User: My target is a Roadblock/LAMTOR2 domain-containing protein from Coscinodiscophyceae, possibly a single domain of it, and my binder is a 78-residue minibinder.

Target sequence: MSAIEETLERIQKQPGVEAYVILNNEGEILRRMPSMSQEVAEQYANKVKDLVKKAANATRDLNPEDKLKNLRIRTKTKEMLVSFATDSVVIIIQSWSHYMG

Starting binder: MSKAGKLALRILYAIILLGLKARHYNNLKEMYDNGTSSKSKAELKAMMKEVKRMMKQVRALIKALKKQQREDAARAAQ

Modelled complex:
């Protein structure tokens, strides 16, 4: 098991982590959490692609010299973290209800 | 994927892991402070200590990986 794969396993074992999806810059799925169906991963990939496009456009329009580094969407029960590597996009979904119990 | 790309991914994933562990620590602390858990305060404190120990290890890993990244970049520039 590679060091990258070991760290992904540690991430998925963190309390409340329900899913991860890793995309290339074209929006194609490179990896998904094993418990996650391909169909659900594609839904996240498609929605995140749209959100990132709009967030990047808004950032550029409001602050042309700035750059989007990550996107965090926190709801009543969950948080979605979107982080960017050079050639990939990392999506982590974490449940807040896990911690409130 | 290139060697530099793999190293950058290792660093990013370790940073994400550290943030998740920090969130875990803060949730345990809230449970300890507010008494909102079925676990005893002794159990919560032991869990907090262990998470903090793991965070120290992840921070050390990030530092080592960033050092390797700088050294690799310096060699590539020669």
């Amino acid at each position: 098991m590679s060091a990258i794969e070991e760290t992904l396993e540690r991430i998925q074992k963190q309390p409340g982590v329900e899913a991860y999806v890793i995309l290339n810059n074209e929006g194609e799925i490179l990896r998904r959490m094993p418990s996650m169906s391909q169909e659900v991963a594609e839904q996240y990939a498609n929605k995140v692609k749209d959100l990132v496009k709009k967030a990047a456009n808004a950032t550029r329009d409001l602050n042309p010299e700035d750059k989007l580094k990550n996107l965090r969407i926190r709801t009543k029960t969950k948080e979605m973290l979107v982080s960017f590597a050079t050639d990939s996009v990392v999506i982590i979904i974490q449940s807040w209800s896990h911690y409130m119990g | 994927m290139s060697k530099a790309g793999k190293l950058a991914l290792r660093i990013l994933y370790a940073i994400i892991l550290l943030g998740l562990k920090a969130r875990h620590y803060n949730n345990l602390k809230e449970m300890y402070d507010n008494g909102t858990s079925s676990k005893s305060k002794a159990e919560l404190k032991a869990m907090m200590k262990e998470v903090k120990r793991m965070m120290k290890q992840v921070r050390a890993l990030i530092k080592a990986l960033k050092k390797q990244q700088r050294e690799d970049a310096a060699r590539a520039a020669q």

What is the site like?

Reply: It spans the target's first helix, including I4, T7, R10 and I11, the following loop with Q14, P15 and V17, and strand residues such as E79, A85 and V90. The binder lays its first helix across this surface, reaching to target Y99. Every structure and effect described here is computed by a model that predicts the complex and rates its interface, and none is measured.

User: With the start as the current lead, what does M1N+R10F+R23I do?

Reply: Binder M1 has no stable contact, binder R10 rests on target A3 and I4, and binder R23 forms a salt bridge with target E79 and a hydrogen bond to Q94, near R72 and W96. Predicted affinity falls, and the design cannot be placed reliably. Losing those polar bonds may contribute, but the three mutations cannot be separated.

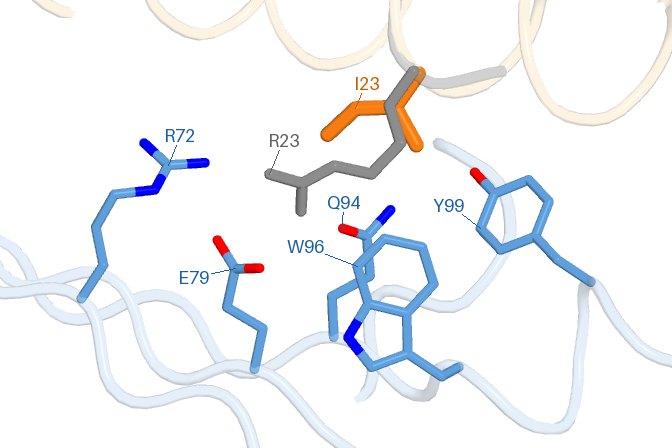
R23I is overlaid on the earlier pose, with the old side chain gray, the new one orange, and target R72, E79, Q94, W96 and Y99 blue. The close-ups each come from a single predicted structure, whose polar contacts are dashed; some don't hold up in repeat predictions, and the text doesn't count them.

User: What about L17D?

Reply: Binder L17 lies against target R10, I11 and Q14. The mutation is predicted to diminish binding, and no dependable pose emerges. Despite the nearby arginine, a short, charged aspartate is probably a poor cover for the nonpolar target I11.

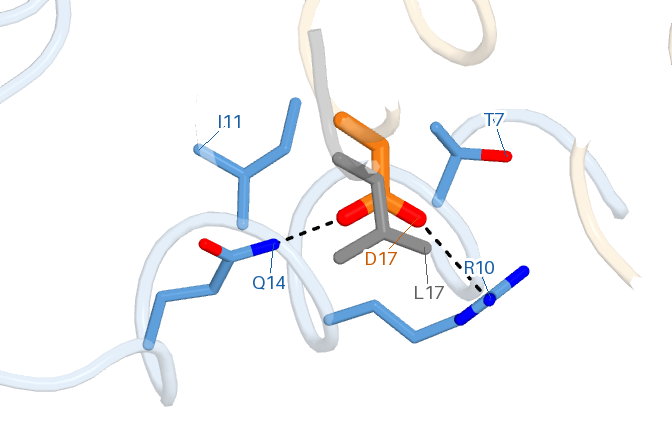
L17D is shown with target T7, R10, I11 and Q14.

User: And L20T?

Reply: Binder L20 touches target I11, Q14 and V17, where helix turns into loop. With threonine, predicted affinity falls. Its placement is uncertain, but a shorter, more polar side chain plausibly fills this spot less well.

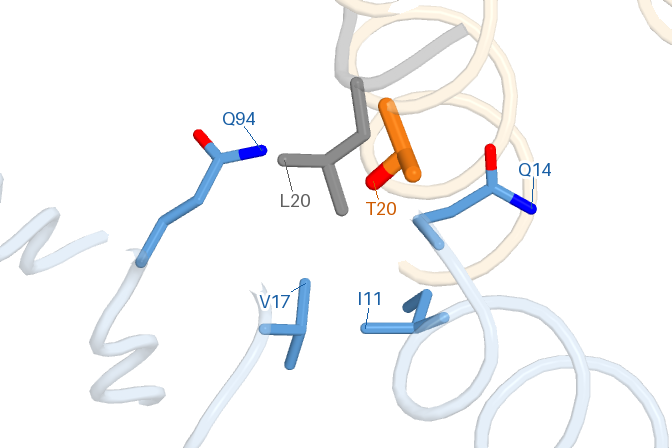
L20T is laid onto the earlier pose beside target I11, Q14, V17 and Q94.

User: How does R10L fare?

Reply: Binder R10 sits on target A3 and I4. Predicted affinity rises sharply, making this design the current lead. Leucine keeps both contacts, while binder L12 gains target S83 and binder Y13 gains target I11. Alanine and isoleucine offer no charge for arginine to pair with, so a nonpolar side chain likely suits them better.

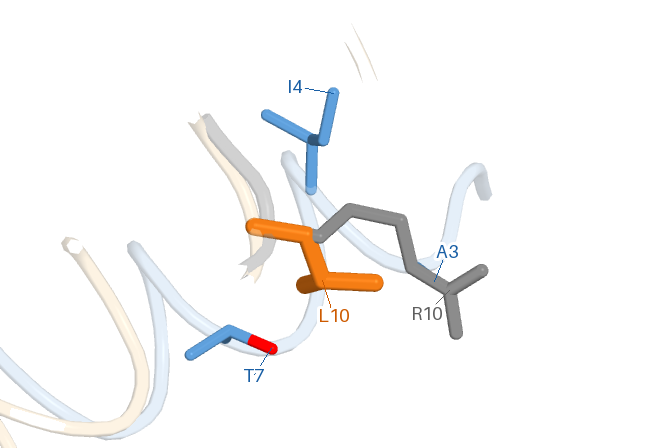
R10L appears against target A3, I4 and T7.

User: What happens on adding L61E?

Reply: L61, on the binder's second helix, has no consistent target contact. Predicted affinity is essentially unchanged, so the mutation is not kept. The glutamate forms a salt bridge with target R10, but binder L12, Y13 and I16 lose some packing. These effects may cancel, or the bridge may be worth little.

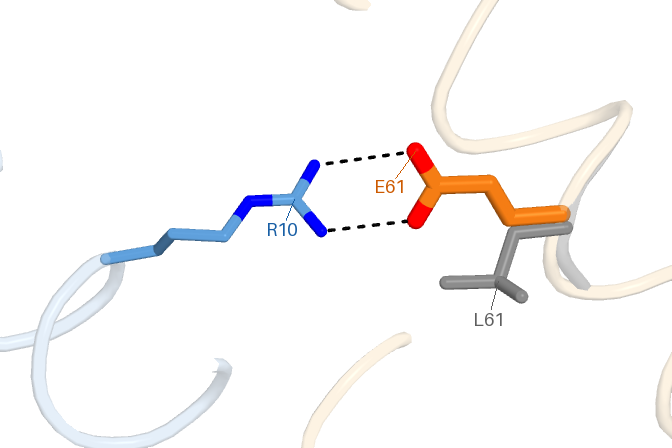
L61E is drawn with target R10.

User: What does I16N do?

Reply: Binder I16 contacts target I11 and L81, linking helix and sheet. Asparagine is predicted to diminish binding greatly, leaving no trustworthy pose. Burying an amide between hydrophobic side chains probably strips it of water without supplying hydrogen bonds in return.

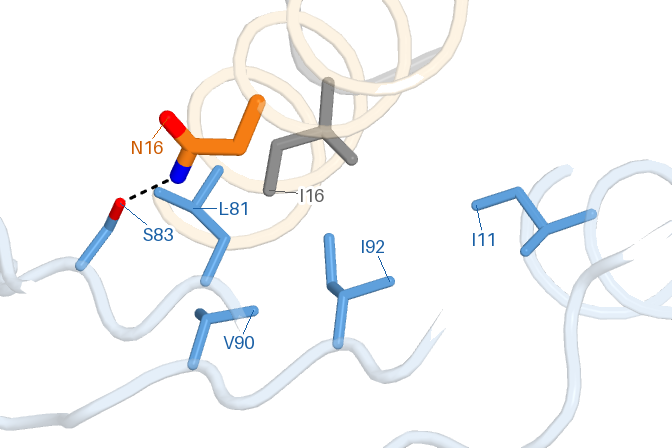
I16N is shown among target I11, L81, S83, V90 and I92.

User: And the charge reversal K6E?

Reply: Binder K6 leans on target I4. Predicted affinity falls steeply, and the binder's position becomes uncertain. Lysine's longer carbon chain may cover the isoleucine better, though that contact hardly explains so large an effect.

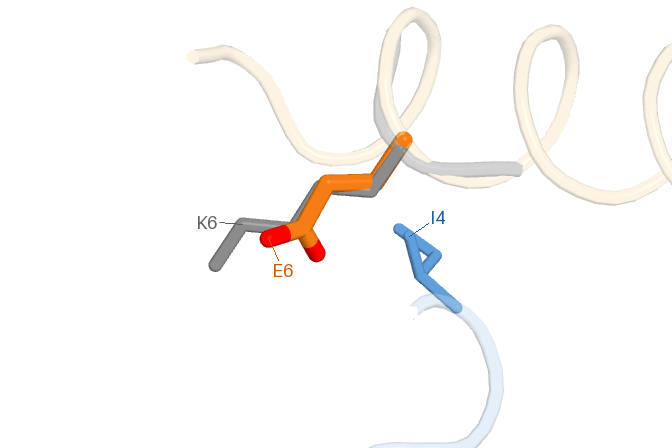
K6E is superimposed on the earlier pose next to target I4.

User: How about L17F?

Reply: Binder L17 meets target R10, I11 and Q14. Phenylalanine is predicted to diminish binding strongly, and the complex has no reliable arrangement. Since aspartate also loses here, the position seems to need leucine's shape as well as its nonpolar character.

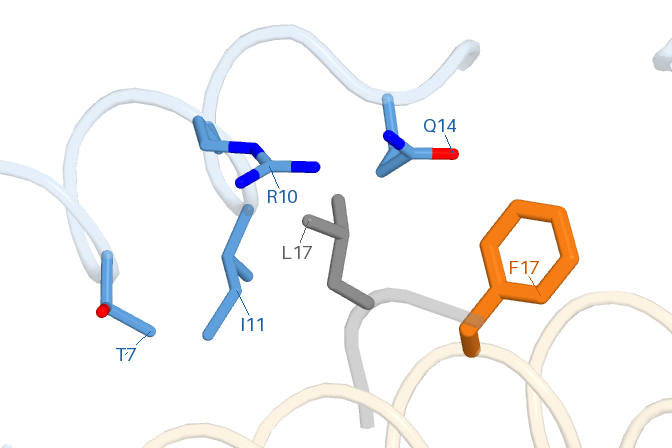
L17F faces target T7, R10, I11 and Q14.

User: What comes of G5E+N27D+E30A?

Reply: Binder N27 rests on target Y99, while binder G5 and E30 make no lasting contact. Predicted affinity falls a long way. D27 still touches the tyrosine and A30 stays free, but E5 lies near the like charge of target D87, and packing shifts along the binder helix. Repulsion is a plausible cause, though no mutation is isolated.

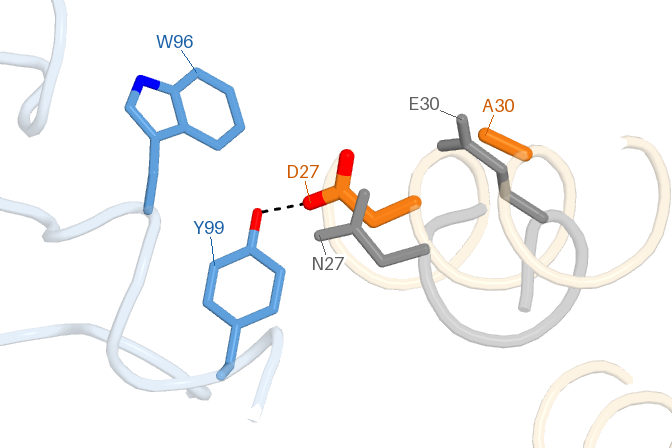
N27D and E30A are shown with target W96 and Y99.

User: What about L12Y?

Reply: Binder L12 lies on target S83 and A85. This design is predicted to diminish binding substantially. Tyrosine hydrogen-bonds to the backbone of target S83 and F84 and reaches V90, but binder Y13, I16 and L20 lose target I11, L81 and V17, respectively. The bulky ring may gain its contacts by unseating the rest of the helix.

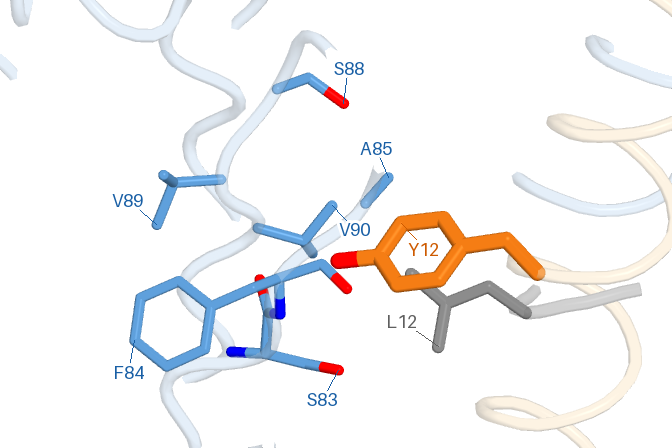
L12Y sits beside target S83, F84, A85 and V90.

User: And A14H+M54E+L61E?

Reply: Binder A14 only grazes target T7, and binder M54 and L61 have no regular partners on the target. Predicted affinity rises, and all three mutations join R10L in the current lead. H14 packs against target T7, E61 pairs with target R10, and E54 stays clear. Binder L20 also gains target I92 and binder K21 hydrogen-bonds to target Q14, while some other packing is lost. L61E was neutral alone, so histidine's fuller contact is a plausible contributor, but it is not tested separately.

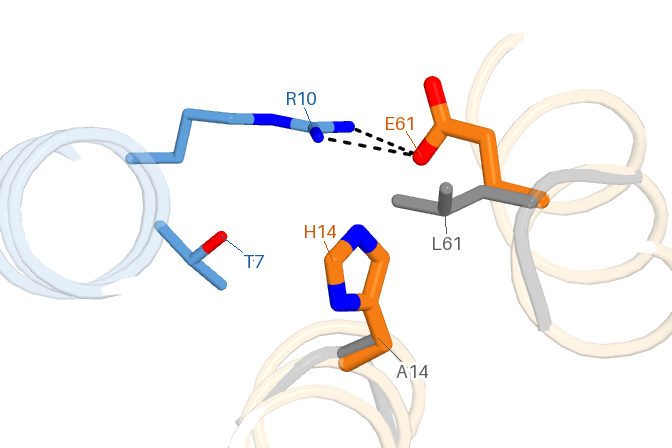
A14H and L61E are drawn with target T7 and R10.

User: How does L20N+N27I+E61Q compare?

Reply: Binder L20 contacts target I11, Q14, V17 and I92, binder N27 touches target W96 and Y99, and binder E61 pairs with target R10. Predicted affinity falls sharply. The binder shifts, with N20 hydrogen-bonding to target Q14, Q94 and the P15 backbone. I27 only brushes the tyrosine, the salt bridge goes, and binder L10 leaves target A3 and I4. The new polar bonds apparently cannot replace nonpolar packing, which fits L20T, though all three mutations may contribute.

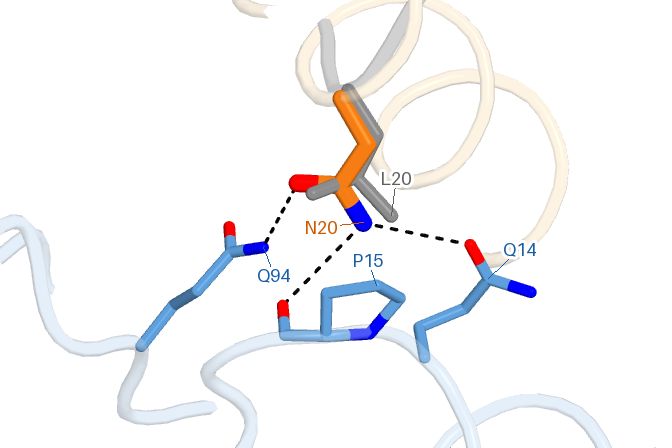
L20N appears with target Q14, P15 and Q94, with the old binder laid onto the new pose.

User: What does H24Y+V58Y+E61D do?

Reply: Binder H24 touches target P15 and Y99, hydrogen-bonding to the latter. Binder V58 skims target R10, the partner of binder E61. Together the mutations are predicted to diminish binding. Y24 retains only target P15, Y58 makes glancing contact with target R10 and Q14, and D61 forms no bridge. Binder N27 also loses target Y99, and binder L20 loses target I11 and I92. This looser fit may explain the result, without singling out one mutation.

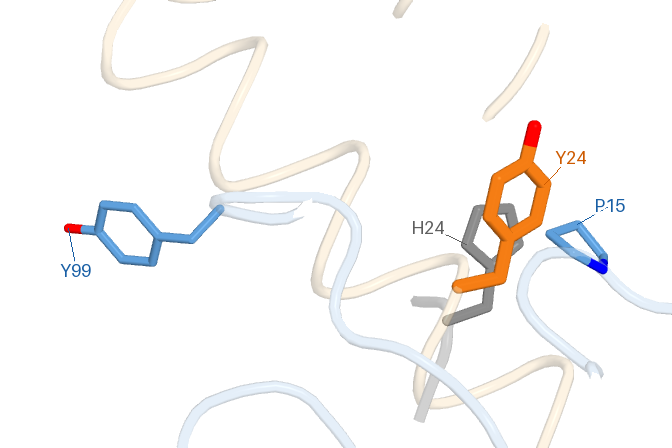
H24Y is shown with target P15 and Y99.

User: And L12M+L17Y+E61R?

Reply: Binder L12 touches target A85, binder L17 covers target R10, I11 and Q14, and binder E61 bridges to that arginine. Predicted affinity falls heavily. M12 spreads over target S83, F84, A85 and V90, Y17 keeps leucine's partners, and R61 loses the bridge. An aromatic ring at binder position 17 is suspect, given L17F, but the blame may be shared.

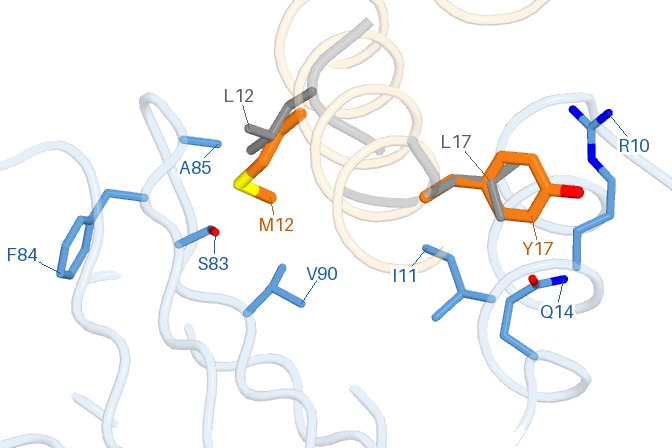
L17Y and L12M are drawn with target R10, I11, Q14, S83, F84, A85 and V90.

User: What about L20S?

Reply: Binder L20 nestles among target I11, Q14, V17 and I92. Serine is predicted to diminish binding severely, with no well-defined pose. As with threonine and asparagine, it probably offers too little nonpolar surface for this spot.

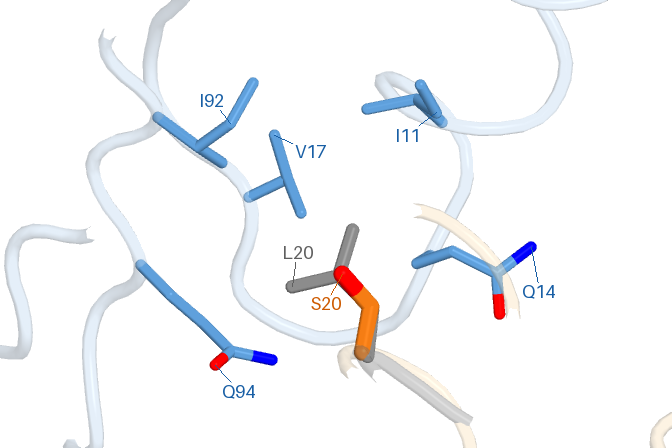
L20S is overlaid on the earlier pose near target I11, Q14, V17, I92 and Q94.

User: How does Y13L fare?

Reply: Binder Y13 lies across target I4, T7, L8 and V90. Leucine is predicted to boost binding, and this design becomes the current lead. L13 trades target I4 for I11 and keeps the others. Binder L9 picks up target I4 and I22, although binder I16 and L20 shed some contacts. The smaller aliphatic side chain may settle more easily between the target's helix and sheet.

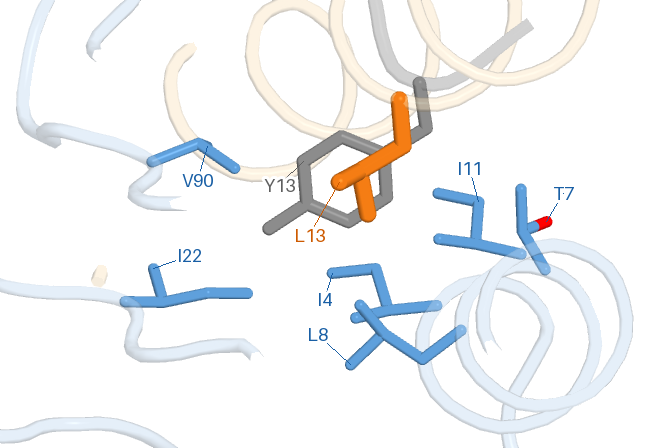
Y13L is surrounded by target I4, T7, L8, I11, I22 and V90.

User: What happens with L9V?

Reply: Binder L9 now touches target I4 and I22. Predicted affinity holds about level, and the current lead stays. Valine keeps target I4 while binder L13 takes over target I22, which may compensate for the shorter side chain.

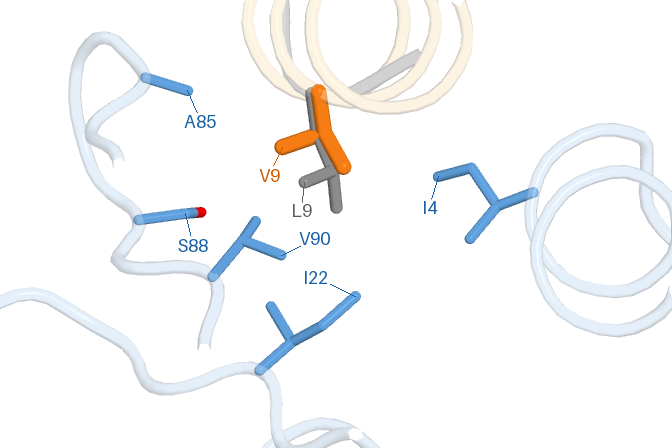
L9V is shown near target I4, I22, A85, S88 and V90.

User: And E61D by itself?

Reply: Binder E61 forms the salt bridge with target R10. Predicted binding barely changes, so glutamate is retained. The shorter aspartate loses the bridge, and binder H24 loses its packing against target Y99. Together with L61E alone, this suggests that the bridge contributes little.

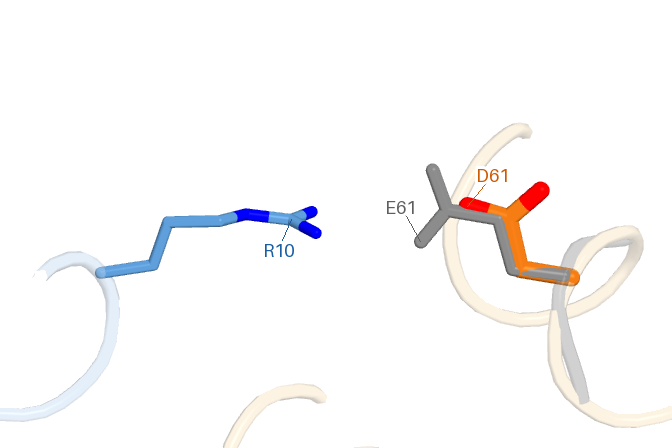
E61D appears opposite target R10.

User: What does R23K do?

Reply: Binder R23 pairs with target E79 and hydrogen-bonds to Q94, close to the target's positive R72. Predicted affinity stays about the same, and the current lead keeps arginine. Lysine preserves both bonds and packs against target Q94 and W96, while binder H24 loses target Y99. Either long, positive side chain seems able to serve here.

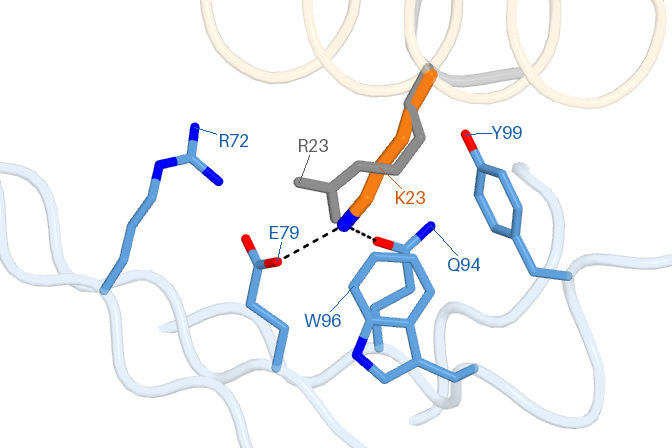
R23K is drawn with target R72, E79, Q94, W96 and Y99.

User: Which design is best overall?

Reply: It is the one carrying R10L+Y13L+A14H+M54E+L61E. Its predicted affinity is far above that of the start, and its interface is modelled with confidence.

Final binder: MSKAGKLALLILLHIILLGLKARHYNNLKEMYDNGTSSKSKAELKAMMKEVKREMKQVRAEIKALKKQQREDAARAAQ

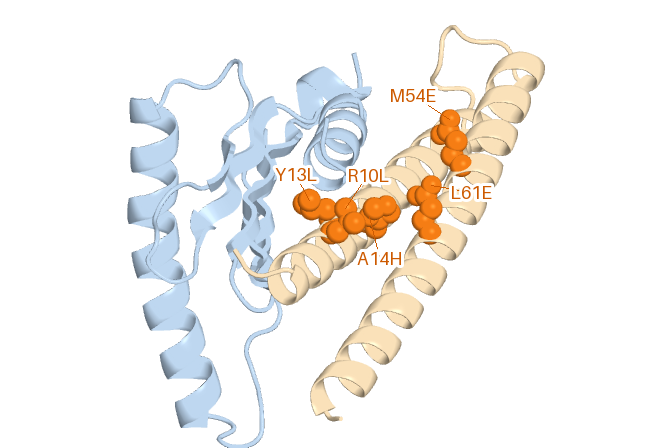
The whole complex shows the target in pale blue and the binder in pale orange, with side chains that differ from the start as orange spheres.

User: What does this target want from a binder?

Reply: The predictions favor a helix with a face of medium-sized aliphatic side chains. Binder L10 covers target A3 and I4, binder L13 and I16 fit between the target's first helix and sheet, and binder L12 lies along target S83 to A85. Farther on, binder L17 covers target I11 and binder L20 meets target Q14 and V17. Leucine at binder positions 10 and 13 has the most direct support, since each raises predicted affinity as a single mutation.

Around that face, the favored design has binder K6 on target I4, binder H14 on target T7, and binder H24 and N27 on target Y99, although the last three positions are only changed in combinations. Arginine or lysine suits binder position 23, opposite target E79. Binder position 9 accepts leucine or valine, and the salt bridge from position 61 appears optional.

The predictions argue against small polar or charged residues at binder positions 16, 17 and 20, aromatic rings at 12 and 17, and glutamate at 6. An acidic side chain near target D87 may also be unfavorable. Extra hydrogen bonds do not appear to pay when they come at the expense of nonpolar packing along the helix.